A nanobody against a DUF4242 domain-containing protein

The target is a DUF4242 domain-containing protein from Candidatus Pelagibacterales, and the sequence used here may be a single domain of it. The nanobody is modelled against a mostly helical site, where nonpolar side chains lie among charged ones. All structures and effects on binding described here are predictions, and nothing has been measured.

Target sequence: MKNYMVTHTFKSKEAKAKMIEVTGSMSMEDMTKAMTSENAKCQMSWSTPGDNLTMYCWWKGTDPDAINKQLESMNDFYEPHKFVECTDDIIDFNA

Starting nanobody: QVQLVESGGGLVQAEGSLRLSCLVSGDFFGSFGMGWYRQAPGKQREFVARINAFDGITYADSVRGRFTISKDNSKKTLYLQMGSLQPEDTAVYYCRLEFGDGYWGQGTQVTVSS

Predicted structure:
């Protein structure tokens, strides 16, 4: 499993608004299941405010294809994702 | 839990019509894309029609103009109206909800006699 910083970009403001509505009605359990498979697991997610269409997520995955597969059900909402591989050297100043 | 149950399949003569239904129990109807797929004996499962999360509709070239996908949000039901049926349309038809790895129905057999 490798670390990726992944940029998710909504296709439109309408796509962002619908995702917020859908995820707002989901349990944390369902949300975790949607973001977890054998080969890909979202660790943390940051949304941007207002009309900014960007989300930033830390993923652990075997490769970008595994993460893309995990997110396939959401392809209607997002432009193609962008991946930056990161090292295992994570500094948590709050640990 | 999400369950999908197809119905409406059967035997029909060529040029006939059938309407398939897919009842969705549980959550996520209307929140994610849904579609119909089919599998003929000895062939790979193939795409037929899809309504995306924003109600955009896409058809396979082989069925465009003959099949119509629709949904009824109040009944949580996805439909496939199949017209001008041909023997080549003979297959098991599956409903899919696009959440996580995807939820699939059990399939309904459509048989078109010549």
């Amino acid at each position: 499993m490798k670390n990726y910083m992944v940029t998710h970009t909504f296709k439109s403001k309408e796509a962002k608004a619908k995702m917020i509505e859908v995820t707002g009605s989901m349990s944390m359990e369902d949300m975790t299941k949607a973001m977890t498979s054998e080969n890909a697991k979202c660790q943390m997610s940051w949304s941007t405010p207002g009309d900014n269409l960007t989300m930033y997520c830390w993923w652990k995955g075997t490769d970008p294809d595994a993460i893309n597969k995990q997110l396939e059900s959401m392809n209607d909402f997002y432009e193609p994702h962008k991946f930056v591989e990161c090292t295992d050297d994570i500094i948590d100043f709050n640990a | 839990q999400v369950q999908l149950v197809e119905s409406g399949g059967g035997l029909v003569q060529a040029e006939g019509s059938l309407r398939l239904s897919c009842l969705v129990s549980g959550d996520f109807f209307g929140s994610f894309g849904m579609g119909w797929y089919r599998q003929a004996p000895g062939k790979q499962r193939e795409f037929v029609a899809r309504i995306n999360a924003f109600d955009g509709i896409t058809y396979a070239d082989s069925v465009r103009g003959r099949f119509t996908i629709s949904k009824d949000n109040s009944k949580k039901t996805l439909y496939l109206q199949m017209g001008s049926l041909q023997p080549e349309d003979t297959a098991v038809y599956y409903c899919r909800l696009e959440f996580g790895d995807g939820y699939w129905g059990q399939g309904t057999q459509v048989t078109v006699s010549s």

Numbering runs sequentially along each chain, without an antibody scheme. In the nanobody's first binding loop, CDR1, Gly30 makes a backbone hydrogen bond to target Lys18, Ser31 rests on target Val22, and Phe32 lies against target Val22 and Phe77. In CDR2, Arg50, Asn52 and Ala53 gather around target Asp76, with Phe54 alongside. In CDR3, Phe99 meets target Met26 and Ala34, while Glu98 sits near the like charge of target Asp76. Each mutant is made from, and compared with, the best design so far, called the incumbent.

The first mutant has arginine in place of Asn52, in CDR2, and is predicted to bind far worse. The asparagine sits against target Asp76, whereas the mutant cannot be placed on the target with confidence. Arginine might seem a natural partner for an aspartate, but the nanobody's Arg50 already forms that salt bridge, and another long, positive side chain may crowd it.

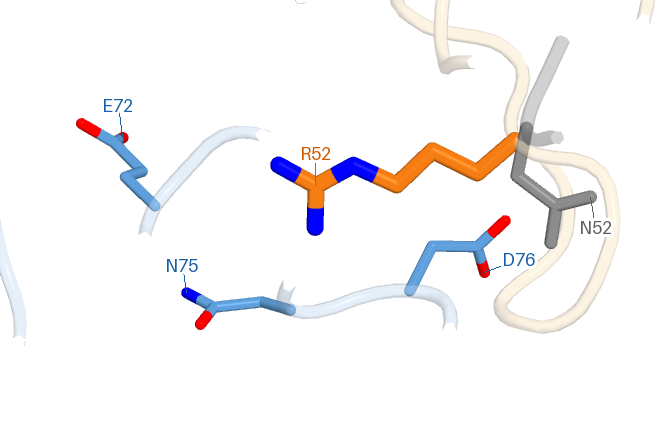
Arginine in place of Asn52, with the old side chain in gray, the new one in orange, and target Glu72, Asn75 and Asp76 in blue. Here and below, any dashes link polar atoms that lie close in one sampled model; the text goes by what most predictions agree on, which may be fewer bonds.

The next mutant has leucine in place of Phe54 in CDR2, with tryptophan in place of Phe99 and aspartate in place of Gly100 in CDR3. Predicted affinity increases greatly, and this becomes the incumbent, carrying all three substitutions forward. Leu54 keeps the phenylalanine's contacts with target Ala15 and Lys18 but gives up those with Asp76 and Phe77. Trp99 still covers target Met26 and Ala34, and its larger ring also reaches Asp30. Asp100, like the glycine, only grazes target Ser73.

CDR1 gains contacts too: its Phe28 now meets target Asp30 and its Phe32 meets target Met74, although its Asp27 comes near the like charge of target Asp30. Broader packing plausibly explains the gain, but no one substitution can be credited.

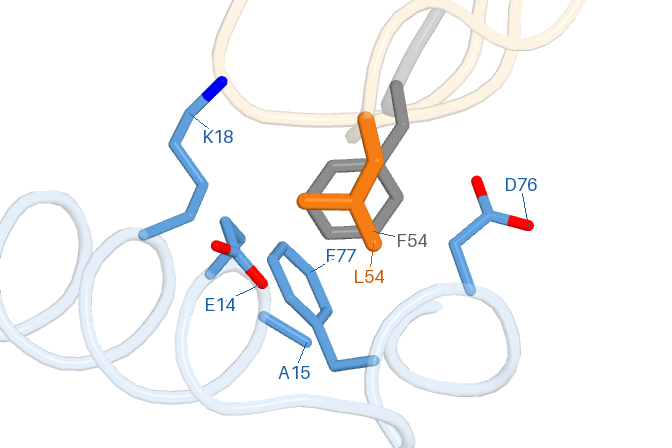
Leucine in place of Phe54, with target Glu14, Ala15, Lys18, Asp76 and Phe77.

With tryptophan in place of Gly30, in CDR1, the nanobody is far less likely to bind, by the model. The glycine makes a backbone hydrogen bond to target Lys18, and no dependable arrangement emerges for the mutant. Glycine allows backbone shapes that other residues resist, so the loop may need that freedom to form the bond.

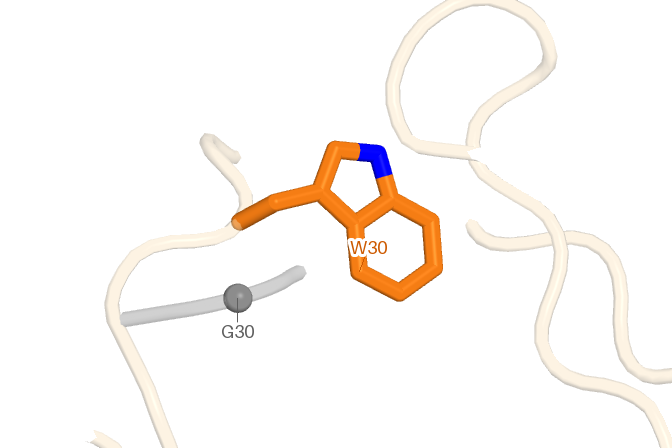
Tryptophan in place of Gly30, with no target residue near enough to be drawn.

Histidine in place of Ser31, also in CDR1, brings a large decrease in predicted affinity. The histidine keeps the serine's contact with target Val22 and adds a hydrogen bond to target Ser25. These contacts do not explain the loss, and they show that an added hydrogen bond need not improve a design.

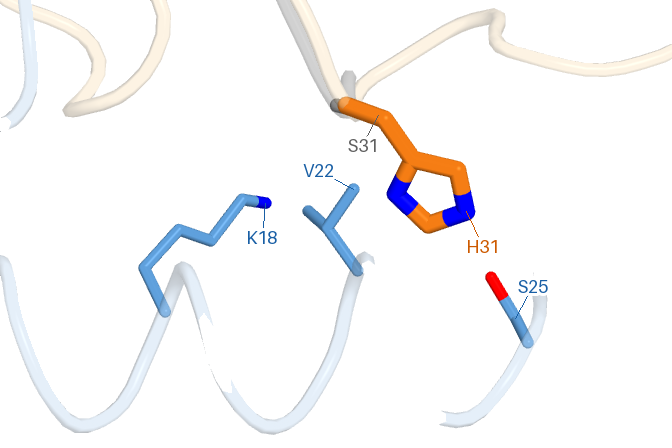
Histidine in place of Ser31, with target Lys18, Val22 and Ser25.

A mutant with glutamate in place of Gly30, aspartate in place of Phe32 and isoleucine in place of Asn52 is predicted to bind much worse. In the incumbent, Phe32 nestles among target Val22, Ser73, Met74 and Phe77, while the mutant's position is uncertain. Burying a carboxylate in that largely nonpolar patch would probably be costly, though the other substitutions could also disturb the contacts with target Lys18 and Asp76.

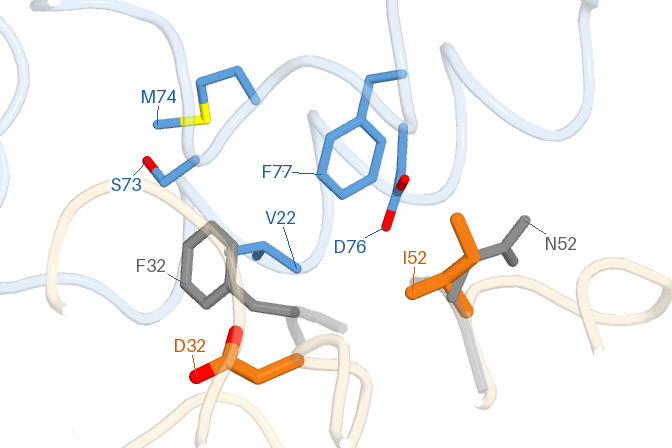
Aspartate in place of Phe32 and isoleucine in place of Asn52, laid onto the earlier design's pose, with target Val22, Ser73, Met74, Asp76 and Phe77.

Another mutant combines tryptophan in place of Phe32, isoleucine in place of Leu54 and serine in place of Trp99. Its predicted affinity decreases sharply, and the model settles on no reliable complex. Serine is too small to cover target Met26, Asp30 and Ala34 as Trp99 does. Tryptophan may also overfill the space beside target Val22, and isoleucine may fit differently against target Ala15 and Lys18, but these effects cannot be separated.

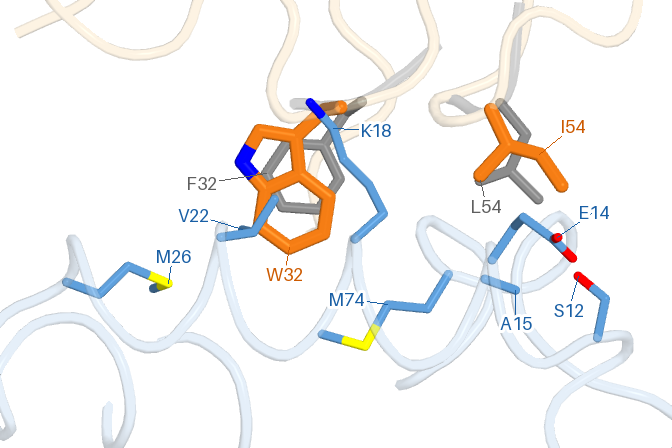
Tryptophan in place of Phe32 and isoleucine in place of Leu54, with target residues including Ala15, Lys18, Val22 and Met74.

Tyrosine in place of Phe28, tyrosine in place of Ala53 and glutamate in place of Asp100 together make the nanobody much less likely to bind, by the model. In the incumbent, Phe28 lies on target Met26 and Asp30, and Asp100 merely brushes target Ser73. Ala53 fits against target Asp76 and Phe77 and makes backbone hydrogen bonds to target Lys18 and Asp76. The mutant's contacts cannot be assigned with confidence, but a bulky ring at so close an approach is one possible cause.

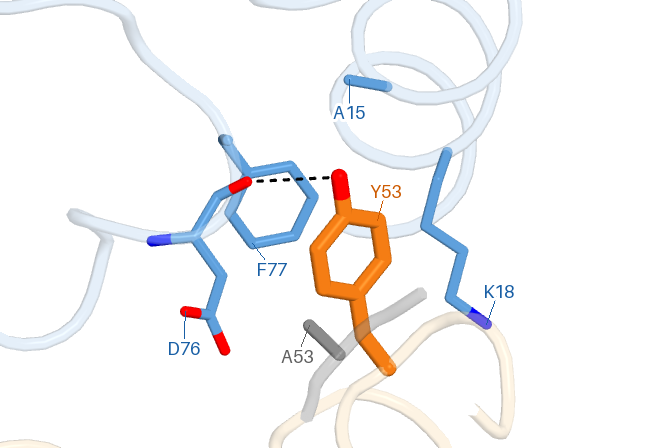
Tyrosine in place of Ala53, with target Ala15, Lys18, Asp76 and Phe77.

Taken alone, tyrosine in place of Phe28, in CDR1, gives a mutant that is predicted to bind better, and it becomes the incumbent. The ring stays against target Met26 and Asp30 and gains a hydrogen bond to that aspartate, presumably through its hydroxyl. Tyrosine seems suited to a spot where a nonpolar side chain adjoins a carboxylate. In this design the nanobody's Asp100 also rests against target Lys33 and forms a salt bridge with it. The preceding loss therefore probably involves the substitution at position 53, at position 100, or both.

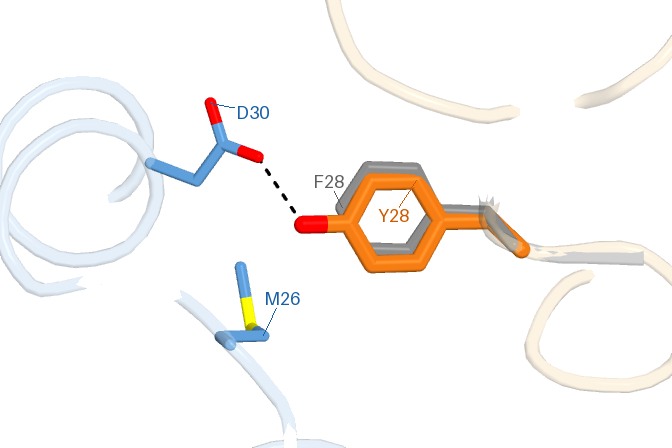
Tyrosine in place of Phe28, with target Met26 and Asp30.

With leucine in place of Phe32, lysine in place of Arg50 and tryptophan in place of Asp100, predicted affinity decreases greatly. No trustworthy placement is found. Leucine offers less surface to the patch around target Phe77, lysine keeps the charge but may not reproduce arginine's geometry at target Asp76, and tryptophan cannot form a salt bridge with target Lys33. Any of these could contribute.

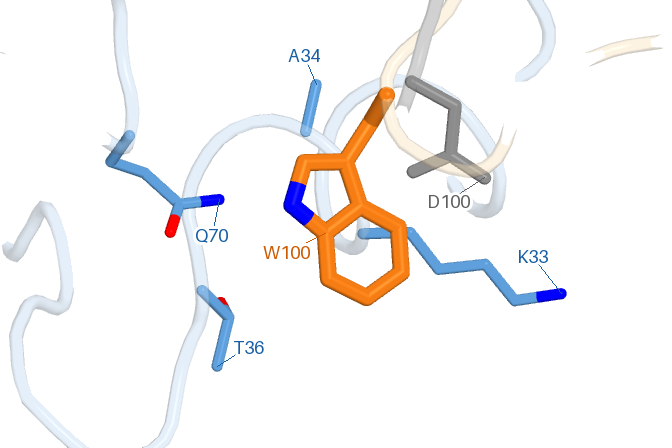
Tryptophan in place of Asp100, with target Lys33, Ala34, Thr36 and Gln70.

The mutant with alanine in place of Ser31 is predicted to bind worse. Both residues touch target Val22, so the contacts leave the difference unexplained. Since histidine also loses here, serine's combination of small size and a hydroxyl may matter to the loop.

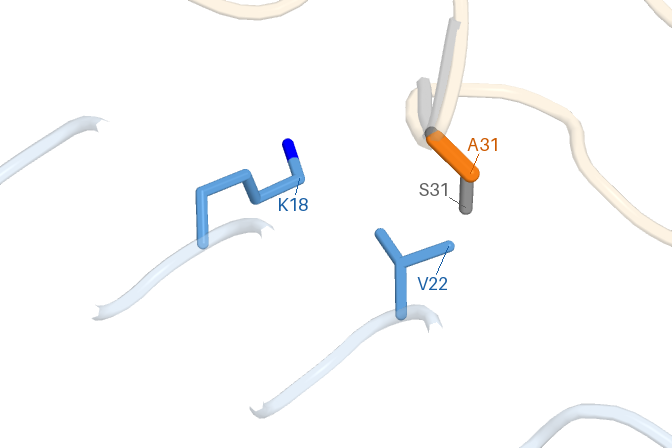
Alanine in place of Ser31, with target Lys18 and Val22.

Next come isoleucine in place of Gly30, tyrosine in place of Arg50 and tyrosine in place of Asn52. By the model, this mutant is far less likely to bind, and its orientation is unresolved. Neutral rings replace the residues that pair with and lean on target Asp76, while a branched side chain replaces the glycine bonded to target Lys18. Lost charge pairing, crowding and a stiffer loop are all plausible causes.

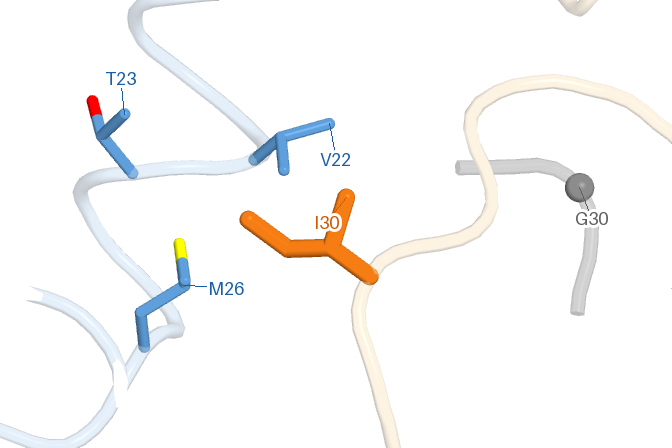
Isoleucine in place of Gly30, laid onto the earlier design's pose, with target Val22, Thr23 and Met26.

Methionine in place of Phe32, with no other substitution, decreases predicted affinity steeply. The phenylalanine contacts target Val22, Ser73, Met74 and Phe77, whereas the mutant has no well-defined binding mode. Nonpolar character alone is apparently insufficient, and the patch may favor a flat, rigid ring over a flexible chain.

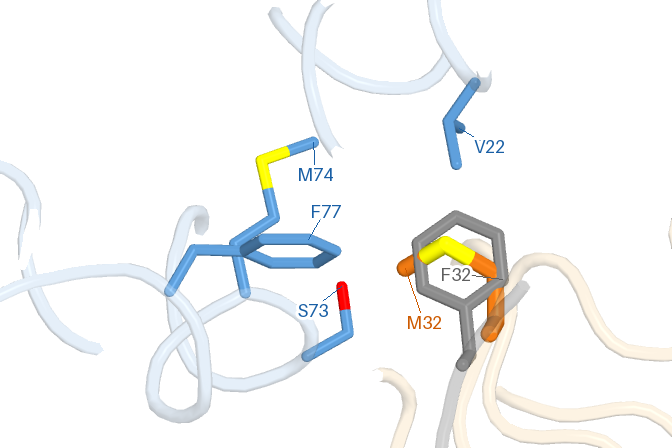
Methionine in place of Phe32, with target Val22, Ser73, Met74 and Phe77.

With alanine in place of Tyr28, the nanobody is predicted to bind far worse. The substitution removes both the ring lying on target Met26 and Asp30 and the group that can hydrogen bond to the aspartate, and the complex becomes uncertain. Because phenylalanine supports a defined interface, the ring itself probably matters, with the hydroxyl as a refinement.

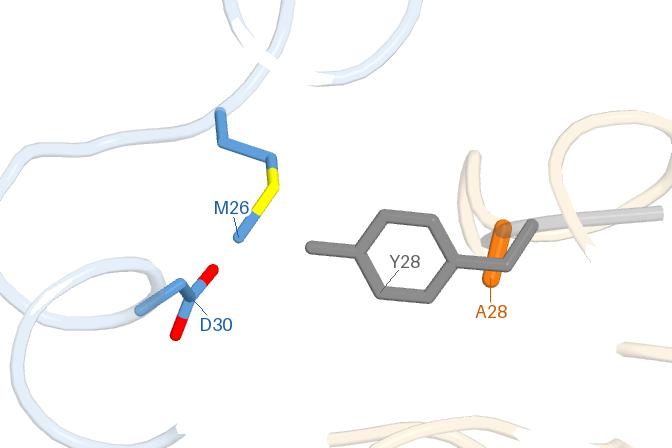
Alanine in place of Tyr28, with target Met26 and Asp30.

A mutant carrying tyrosine in place of Phe32, serine in place of Arg50 and leucine in place of Tyr103 is much less likely to bind, by the model. Its contacts cannot be read reliably. Serine cannot maintain the salt bridge to target Asp76, and tyrosine brings a hydroxyl to the mostly nonpolar patch around target Phe77. Tyr103, in CDR3, only skims target Lys33, though that does not rule out a part in the loss.

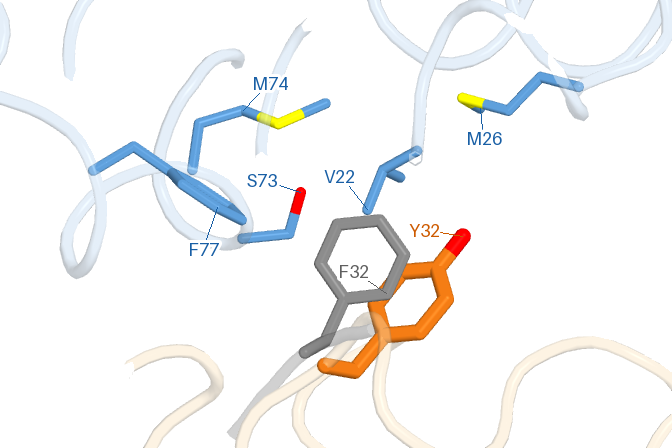
Tyrosine in place of Phe32, laid onto the earlier design's pose, with target Val22, Met26, Ser73, Met74 and Phe77.

When tryptophan in place of Gly30 joins tyrosine in place of Phe32 and aspartate in place of Tyr103, predicted affinity decreases greatly. No convincing complex is modelled, so any pairing of the new aspartate with target Lys33 remains unknown. Tryptophan at position 30, beside target Lys18, causes a large loss by itself, so this mutant says little about the other two substitutions.

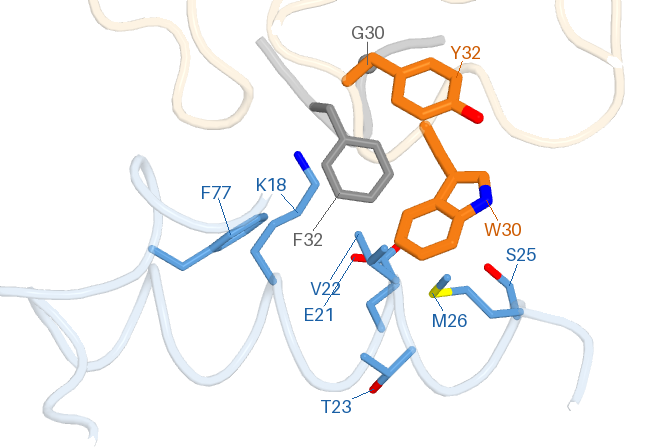
Tryptophan in place of Gly30 and tyrosine in place of Phe32, laid onto the earlier design's pose, with target residues including Lys18, Val22, Met26 and Phe77.

The mutant with tryptophan in place of Ser31, lysine in place of Asn52 and tyrosine in place of Trp99 is predicted to bind much worse. Where it would sit is unclear. Tryptophan may crowd target Val22, lysine may compete with the nanobody's Arg50 at target Asp76, and tyrosine may cover less of target Met26, Asp30 and Ala34. None of these is tested alone.

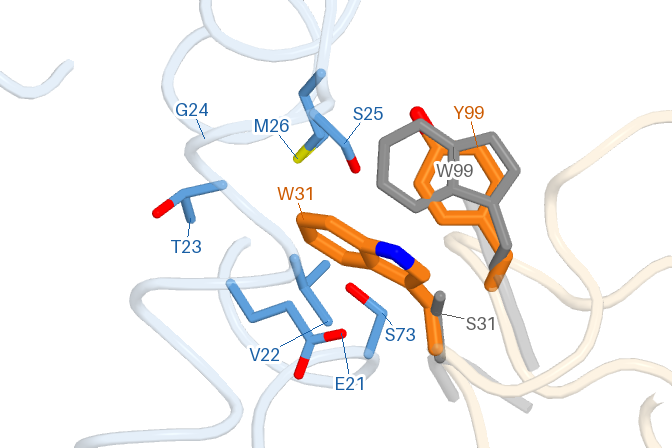
Tryptophan in place of Ser31 and tyrosine in place of Trp99, with target residues including Val22, Ser25, Met26 and Ser73.

The best design overall has tyrosine in place of Phe28, leucine in place of Phe54, tryptophan in place of Phe99 and aspartate in place of Gly100. It is predicted to bind far better than the starting nanobody, and its interface is modelled with moderate confidence.

Final nanobody: QVQLVESGGGLVQAEGSLRLSCLVSGDYFGSFGMGWYRQAPGKQREFVARINALDGITYADSVRGRFTISKDNSKKTLYLQMGSLQPEDTAVYYCRLEWDDGYWGQGTQVTVSS

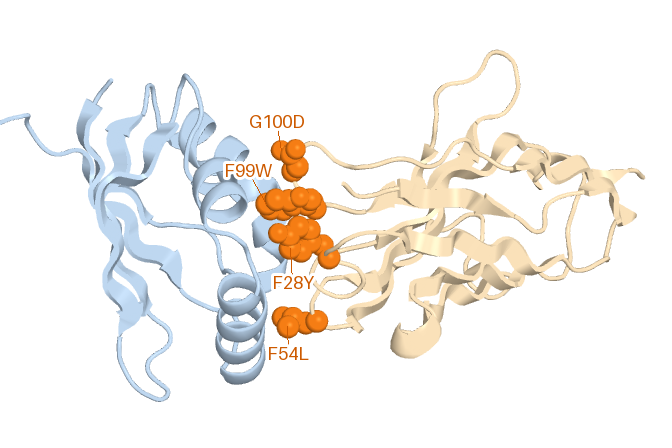
The whole final complex, with the target in pale blue, the nanobody in pale orange, and the side chains that differ from the start as orange spheres.

Against this target, the predictions favor aromatic packing bordered by matched polar groups. The clearest preferences in the nanobody are phenylalanine at position 32, against target Val22, Met74 and Phe77, and tyrosine at 28, against target Met26 and Asp30. Leucine at 54, tryptophan at 99 and aspartate at 100 are favored as a set, with the first two supplying packing and the aspartate pairing with target Lys33. Arginine at 50 and alanine at 53 appear suited to target Asp76, although both are changed only alongside other residues.

The predictions also favor keeping the nanobody's Gly30, Ser31 and Asn52, compact residues that meet target Lys18, Val22 and Asp76 respectively. They argue against adding bulk at those positions, removing the hydroxyl at 31, placing another positive charge at 52, or giving up the ring at 28 or 32.